# Substitutions in a nanobody against a DUF2158 domain protein

The target was a DUF2158 domain-containing protein from Methylobacteriaceae.

Target sequence: MKSPGYTVEEVAAGQFVVRVGSEVAGYISEDGEHPGIWVNEDPNGRLMGRSATREQGAEFLAAWFGAKDET

Starting nanobody, numbered sequentially rather than by an antibody scheme: EVQLLESGGGEVQPGGSLRLSCAASGFTSSDYTMSWYRQAPGKQREWVSEINLDSFTFYAESVKGRFTISRDNAKNTLYLQMSSLRAEDTAVYYCAKTSSLTPHDHRLHWGQGTLVTVKP

Nothing here was measured: all structures and outcomes are computed predictions.

## Trial 1

In comparison to the baseline, initially the starting nanobody, the binder carrying Ser29Ile, Phe58Tyr and Thr98Glu showed a loss of predicted affinity. The substitutions fell in CDR1, CDR2 and CDR3, respectively. Neither design could be placed reliably on the target, so contacts could not explain the loss.

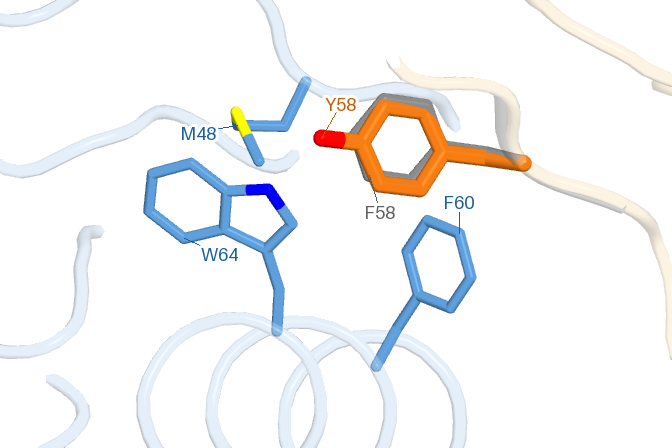
Phe58Tyr near target Met48, Phe60 and Trp64, with the old binder overlaid on the new pose, the old side chain gray, the new one orange and target residues blue. Here and below, any dashes link polar atoms that lie close in one sampled model; the text counts only contacts that most of the models share.

## Trial 2

Asp54Tyr and His104Gly: predicted binding held about steady versus the baseline. CDR2 traded an acid for an aromatic ring and CDR3 lost a side chain, but the binding mode remained uncertain. Neither substitution was kept.

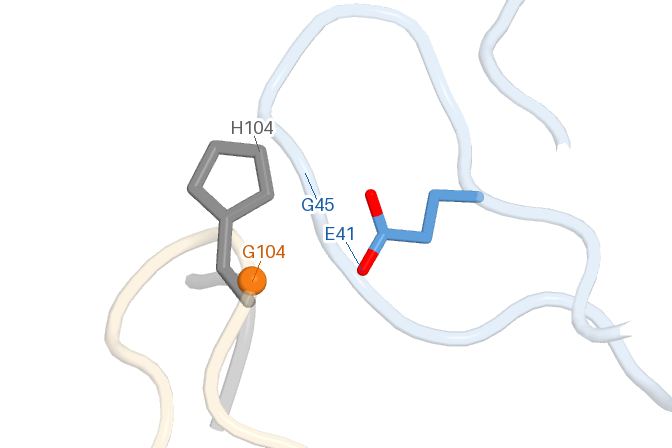
His104Gly with target Glu41 and Gly45.

## Trial 3

Carrying Thr33Leu and Pro103Arg, the binder was predicted to bind much like the baseline. A more hydrophobic side chain in CDR1 and a positive charge in CDR3 still gave no well-defined complex, and the starting design stayed.

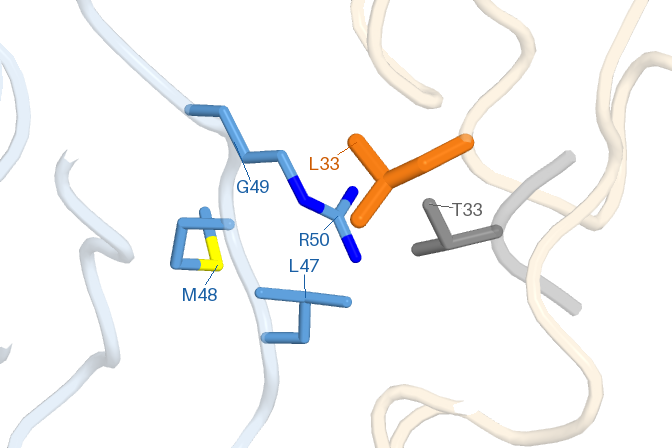
Thr33Leu with target Leu47, Met48, Gly49 and Arg50.

## Trial 4

The binder's CDR3 received Thr98Leu, Ser99Asp and Leu101Tyr. The predicted outcome for binding was a decline. With no dependable placement before or after, there were no contacts to account for it.

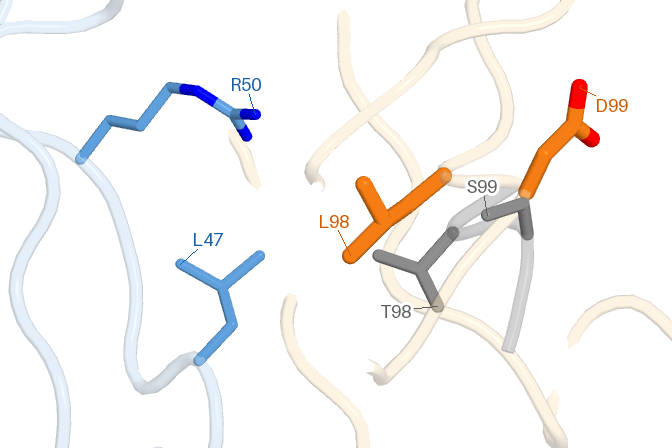
Thr98Leu and Ser99Asp with target Leu47 and Arg50.

## Trial 5

Compared with the baseline, the binder carrying Thr33Leu, Phe56Tyr and His106Tyr showed a gain in predicted affinity and became the new baseline.

A well-defined complex now emerged. In CDR1, Leu33 lay against target Leu47 and Met48, a natural match of hydrophobic side chains. In CDR2, Tyr56 met the aromatic rings of Phe60 and Trp64 on a target helix. In CDR3, Tyr106 rested along target Asp31, Gly32 and Glu33 and hydrogen-bonded to the Gly32 backbone.

No single substitution could take the credit. Thr33Leu had brought no gain alongside Pro103Arg, so any benefit from it probably depended on its partners.

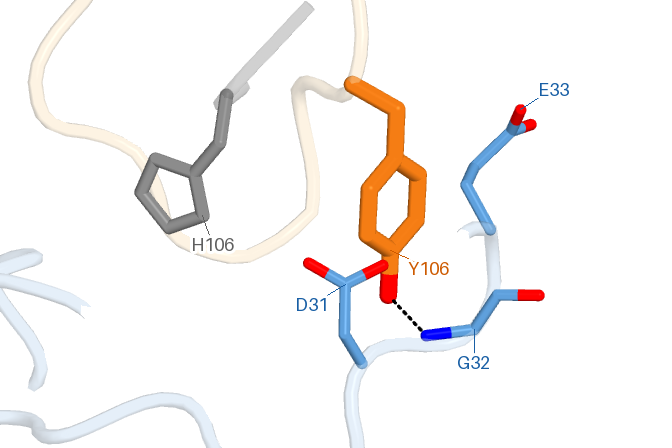
His106Tyr with target Asp31, Gly32 and Glu33, the old binder overlaid on the new pose.

## Trial 6

Asn52Met and Tyr106His: predicted binding deteriorated sharply versus the baseline, and the binding mode became uncertain again. Asn52 in CDR2 had hydrogen-bonded to the backbone of target Met48, a job methionine's side chain is poorly equipped for. Restoring histidine also removed the tyrosine that had lain along the target loop around Gly32. Either loss could have been responsible.

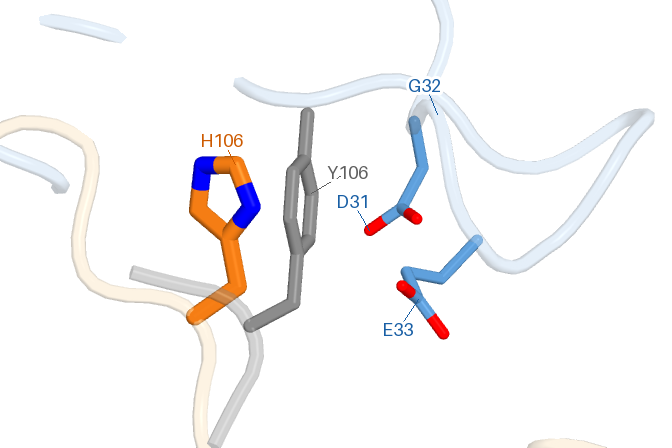
Tyr106His with target Asp31, Gly32 and Glu33, the variant overlaid on the baseline pose.

## Trial 7

Carrying Asp54Tyr, Leu101Tyr and Pro103Arg, the binder was predicted to bind worse than the baseline.

Binder position 54 exchanged a hydrogen bond to target Trp64 for packing against Met48 and Trp64, while position 101 kept its backbone hydrogen bond with target Leu47. Pro103 had nestled against target Glu41, Gly45 and Leu47, whereas arginine found no lasting partner. Binder Tyr106 also shifted from target Asp31 and Glu33 toward Val39, Leu47 and a hydrogen bond with Glu41. Losing proline's fit and rigidity may have outweighed the new contacts.

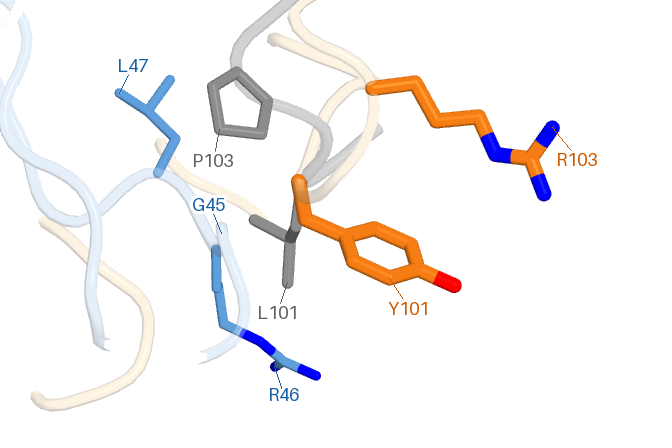
Pro103Arg and Leu101Tyr with target Gly45, Arg46 and Leu47, the old binder overlaid on the new pose.

## Trial 8

The binder received Phe58Trp, Tyr59Ser and Leu101Thr. The predicted result was a steep decline in binding, with no reliable placement. Phe58 had fitted against target Gly49, Arg50 and Phe60, where the larger tryptophan may not have had room. However, the other substitutions also altered interface residues: Tyr59 had grazed target Ala52, and the Leu101 backbone had paired with that of target Leu47.

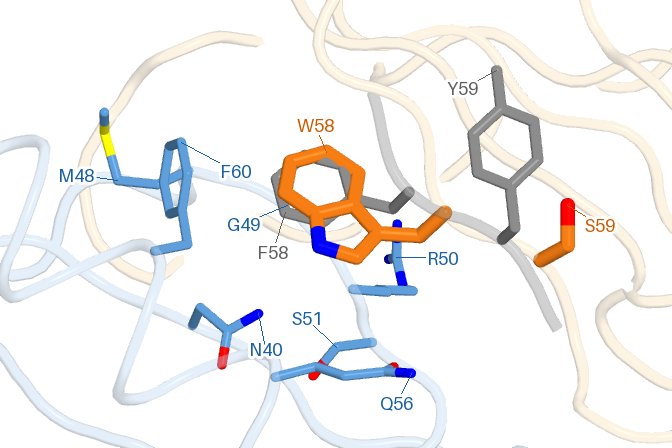
Phe58Trp and Tyr59Ser with target residues including Gly49, Arg50 and Phe60.

## Trial 9

Relative to the baseline, the binder carrying Leu101Tyr and Tyr106Arg lost predicted affinity, and its position on the target became unclear. Arginine might seem suited to target Asp31 and Glu33, but Tyr106 had offered that loop a flat ring and a hydrogen bond to its backbone. Since Leu101Tyr had been compatible with a defined complex in trial 7, the arginine was the likelier cause.

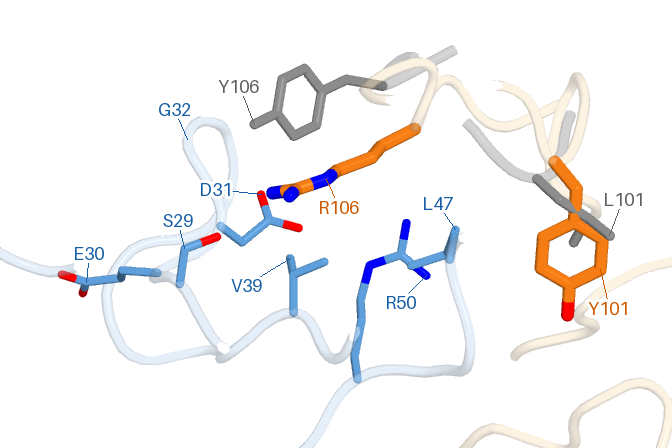
Tyr106Arg and Leu101Tyr with target residues including Asp31, Gly32 and Leu47, the variant overlaid on the baseline pose.

## Trial 10

Ser100Lys, Leu101Ala and Tyr106Val: modelled binding fell far below the baseline, leaving no trustworthy complex. Ser100 had only brushed target Leu47, and Leu101 had bonded to it through the backbone. Valine lacks both the reach and the hydroxyl of Tyr106, which plausibly cost the contact around target Gly32, though the other substitutions may also have disturbed CDR3.

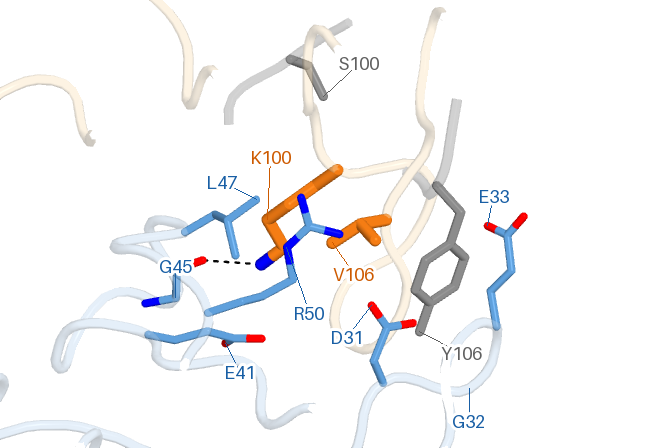
Tyr106Val and Ser100Lys with target residues including Asp31, Gly32, Glu33 and Leu47.

## Trial 11

Carrying Leu33Gln and Asp54Ile, the binder was expected to bind worse than the baseline and could no longer be placed reliably. Glutamine put a polar amide where leucine had met target Leu47 and Met48. Isoleucine could not reproduce the aspartate's hydrogen bond to target Trp64, and perhaps offered no useful packing in return.

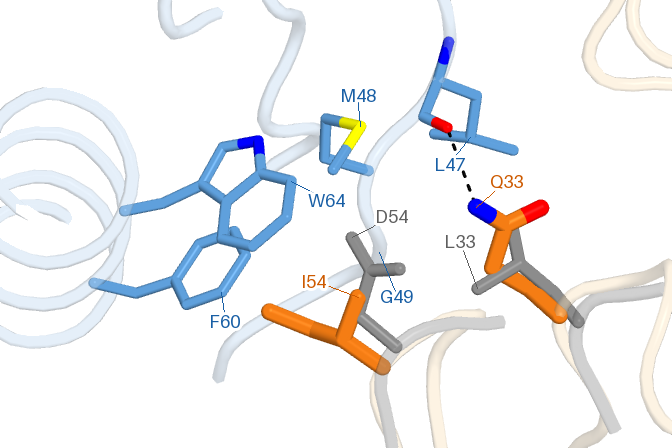
Leu33Gln and Asp54Ile with target residues including Leu47, Met48 and Trp64.

## Trial 12

The substitutions were Ser35Gln, Phe58Met and Tyr59Ser. The outcome was a large decline in predicted binding, with the interface unresolved. Ser35 in CDR1 had lightly touched target Arg50, so glutamine may have crowded that spot, while methionine removed the ring that had sat against target Gly49, Arg50 and Phe60. Tyr59Ser was shared with trial 8, so neither decline could be pinned on position 58 alone.

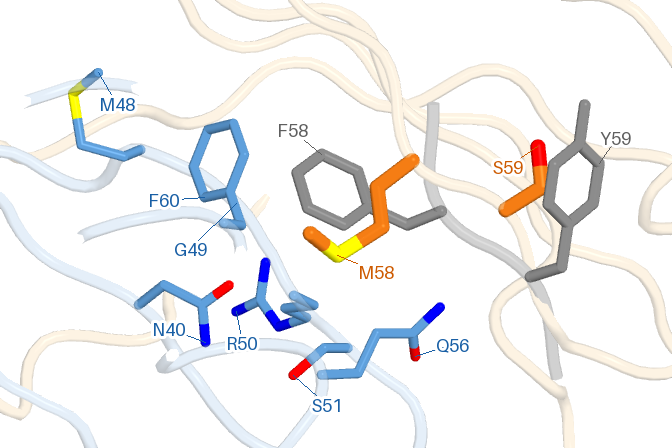
Phe58Met and Tyr59Ser with target residues including Gly49, Arg50 and Phe60.

## Trial 13

In comparison to the baseline, the binder carrying Leu33Ile, Tyr59Asp and Leu101Ile showed lower predicted affinity and no settled binding mode. Both leucines had contacted target Leu47. Isoleucine is similarly hydrophobic but branches closer to the backbone, so shape may have mattered. The acid introduced near target Ala52 was another possible cause.

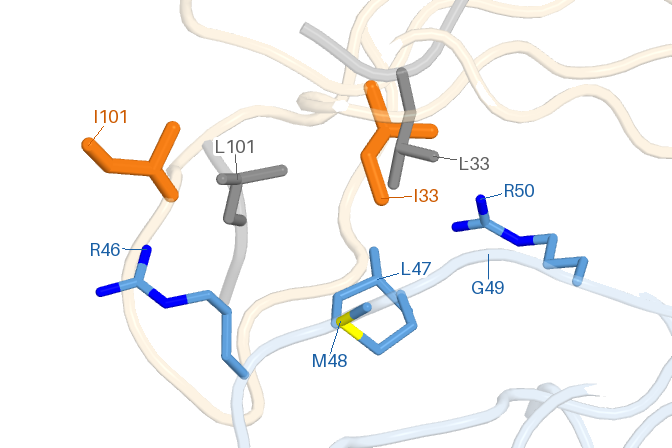
Leu33Ile and Leu101Ile with the target stretch from Arg46 to Arg50.

## Trial 14

Glu50Trp, Asn52Ile and Phe58Ile: predicted binding deteriorated greatly versus the baseline, and no credible complex remained. Binder Glu50 had formed a salt bridge with target Arg50 and a hydrogen bond to its backbone. Binder Asn52 had bonded to the backbone of target Met48, and Phe58 had covered target Gly49. The replacements removed the charge, the amide and the phenyl ring together, probably undoing CDR2's hold on this strand.

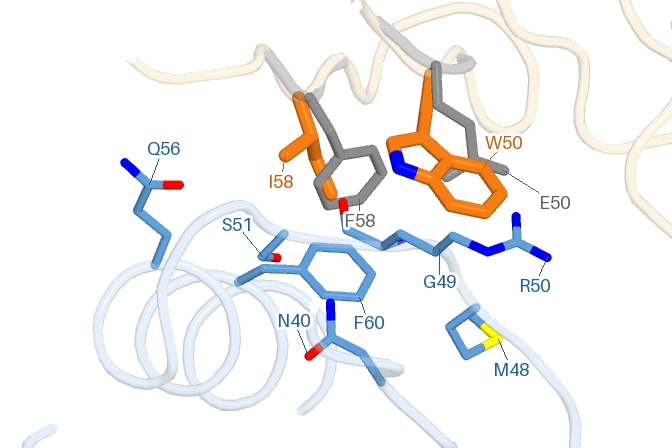
Glu50Trp and Phe58Ile with target residues including Met48, Gly49, Arg50 and Phe60, the variant overlaid on the baseline pose.

## Trial 15

Carrying Asp54Val, Tyr59Val and Leu101Glu, the binder was predicted to bind more weakly than the baseline, and its placement was uncertain. Valine at position 54 could not hydrogen-bond to target Trp64, position 59 lost its ring near target Ala52, and glutamate brought a charge close to hydrophobic target Leu47. Any of these might have contributed.

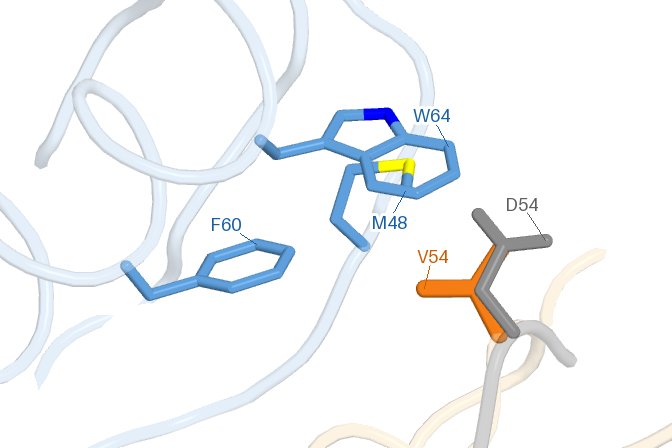
Asp54Val with target Met48, Phe60 and Trp64.

## Trial 16

The binder received Asp54Tyr, Thr98Leu and Leu101Tyr. The predicted outcome for binding was an improvement, and this design replaced that of trial 5 as the baseline.

Tyr54 again traded the hydrogen bond to target Trp64 for packing against Met48 and Trp64. Leu98 settled against target Leu47, which threonine had scarcely reached. Position 101 gave up its backbone bond to Leu47 and leaned on target Arg46. Binder His104 gained hydrogen bonds to target Glu41 and, backbone to backbone, Gly45. Binder Pro103 lost contact with target Glu41, and Tyr106 left target Asp31 and Glu33 for Val39.

Trial 7 had made the same two tyrosine substitutions on the same baseline, so the difference lay in adding Leu98, keeping Pro103, or both.

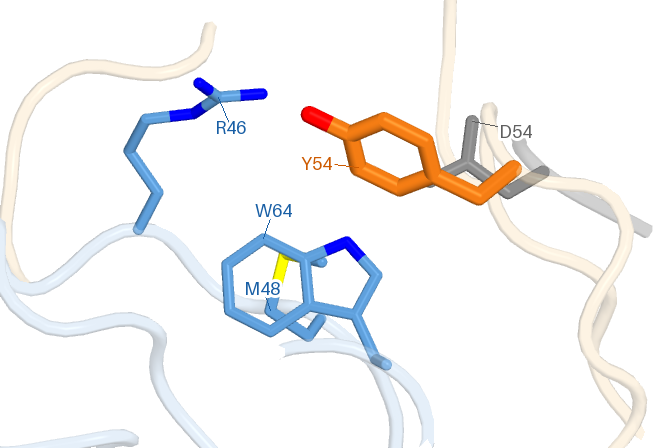
Asp54Tyr with target Arg46, Met48 and Trp64.

## Trial 17

Compared with the baseline, the binder carrying Ser99Asp and Leu108Tyr gained predicted affinity, and both CDR3 substitutions were carried forward.

Leu108 had made no lasting target contact, whereas tyrosine hydrogen-bonded to target Arg50. Position 99 had no steady contact before or after, so any contribution was probably indirect. Binder Tyr101 gained packing against target Val39 and a hydrogen bond to Glu41, as His104 lost its own bond to that glutamate. Framework Glu61 reached target Ala52, while binder Glu50 and Pro103 lost packing against target Arg50 and Gly45, respectively. Tyr108 offered the simplest explanation, but it was not tested alone.

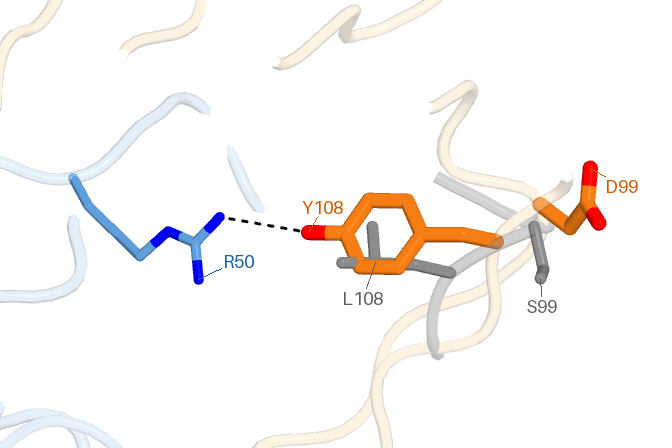
Leu108Tyr and Ser99Asp with target Arg50.

## Trial 18

His104Gly and Tyr108Glu: predicted binding dropped far below the baseline. Glu108 replaced the tyrosine's hydrogen bond with a salt bridge to target Arg50, and Gly104 skimmed target Glu33 where histidine had by then lacked a steady contact. Binder Glu50 lost its packing against target Gly49.

These modest shifts did not explain so large a drop. Glycine may have loosened CDR3, or the salt bridge may not have repaid the cost of stripping water from glutamate.

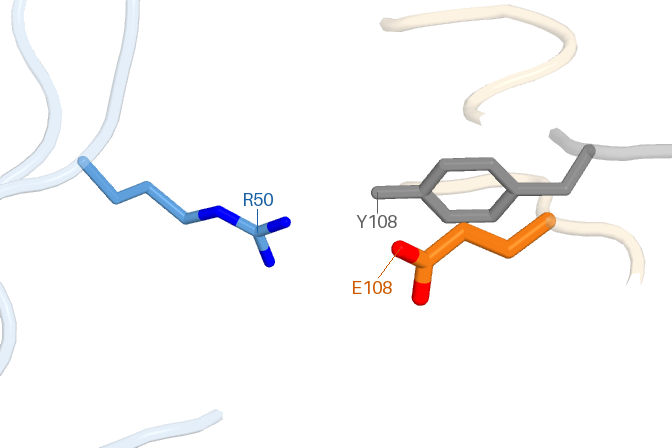
Tyr108Glu with target Arg50.

## The best design and what the target wants

The best design came from trial 17, with a confidently modelled interface and far better predicted binding than the start. It carried Thr33Leu, Asp54Tyr, Phe56Tyr, Thr98Leu, Ser99Asp, Leu101Tyr, His106Tyr and Leu108Tyr.

Final sequence: EVQLLESGGGEVQPGGSLRLSCAASGFTSSDYLMSWYRQAPGKQREWVSEINLYSYTFYAESVKGRFTISRDNAKNTLYLQMSSLRAEDTAVYYCAKLDSYTPHDYRYHWGQGTLVTVKP

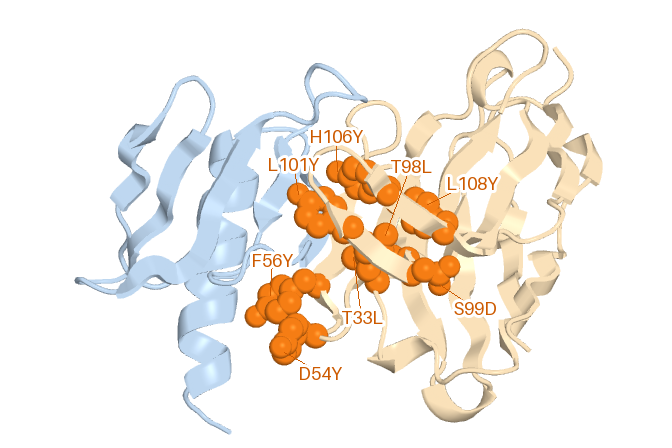
The final complex, with the target pale blue, the binder pale orange and side chains that differ from the start as orange spheres.

The predictions favored hydrophobic and aromatic cover for target Leu47, Met48, Phe60 and Trp64. Leucines at binder positions 33 and 98 and tyrosines at 101 and 106 gathered around Leu47, while Tyr54, Tyr56 and Phe58 together covered Met48 and the helix rings.

They also favored well-placed polar partners. Binder Glu50 and Asn52 bonded to the target strand's backbone, and Tyr101 to target Glu41. Target Arg50 received a salt bridge from binder Glu50, hydrogen bonds from Tyr108 and framework Tyr37, and packing from framework Trp47.

The predictions disfavored variants that replaced binder Leu33, Glu50, Asn52, Phe58, Tyr59 or Tyr106, or Pro103 once the interface had formed. Swapping tyrosine for a seemingly complementary charge at 106 or 108 also fared poorly. All of these came in combinations, and context mattered: the substitutions that lowered predicted binding in trial 4 all ended up in the best design. Overall, the predictions favored keeping CDR2's polar bonds to the target strand and surrounding them with leucine and aromatic packing.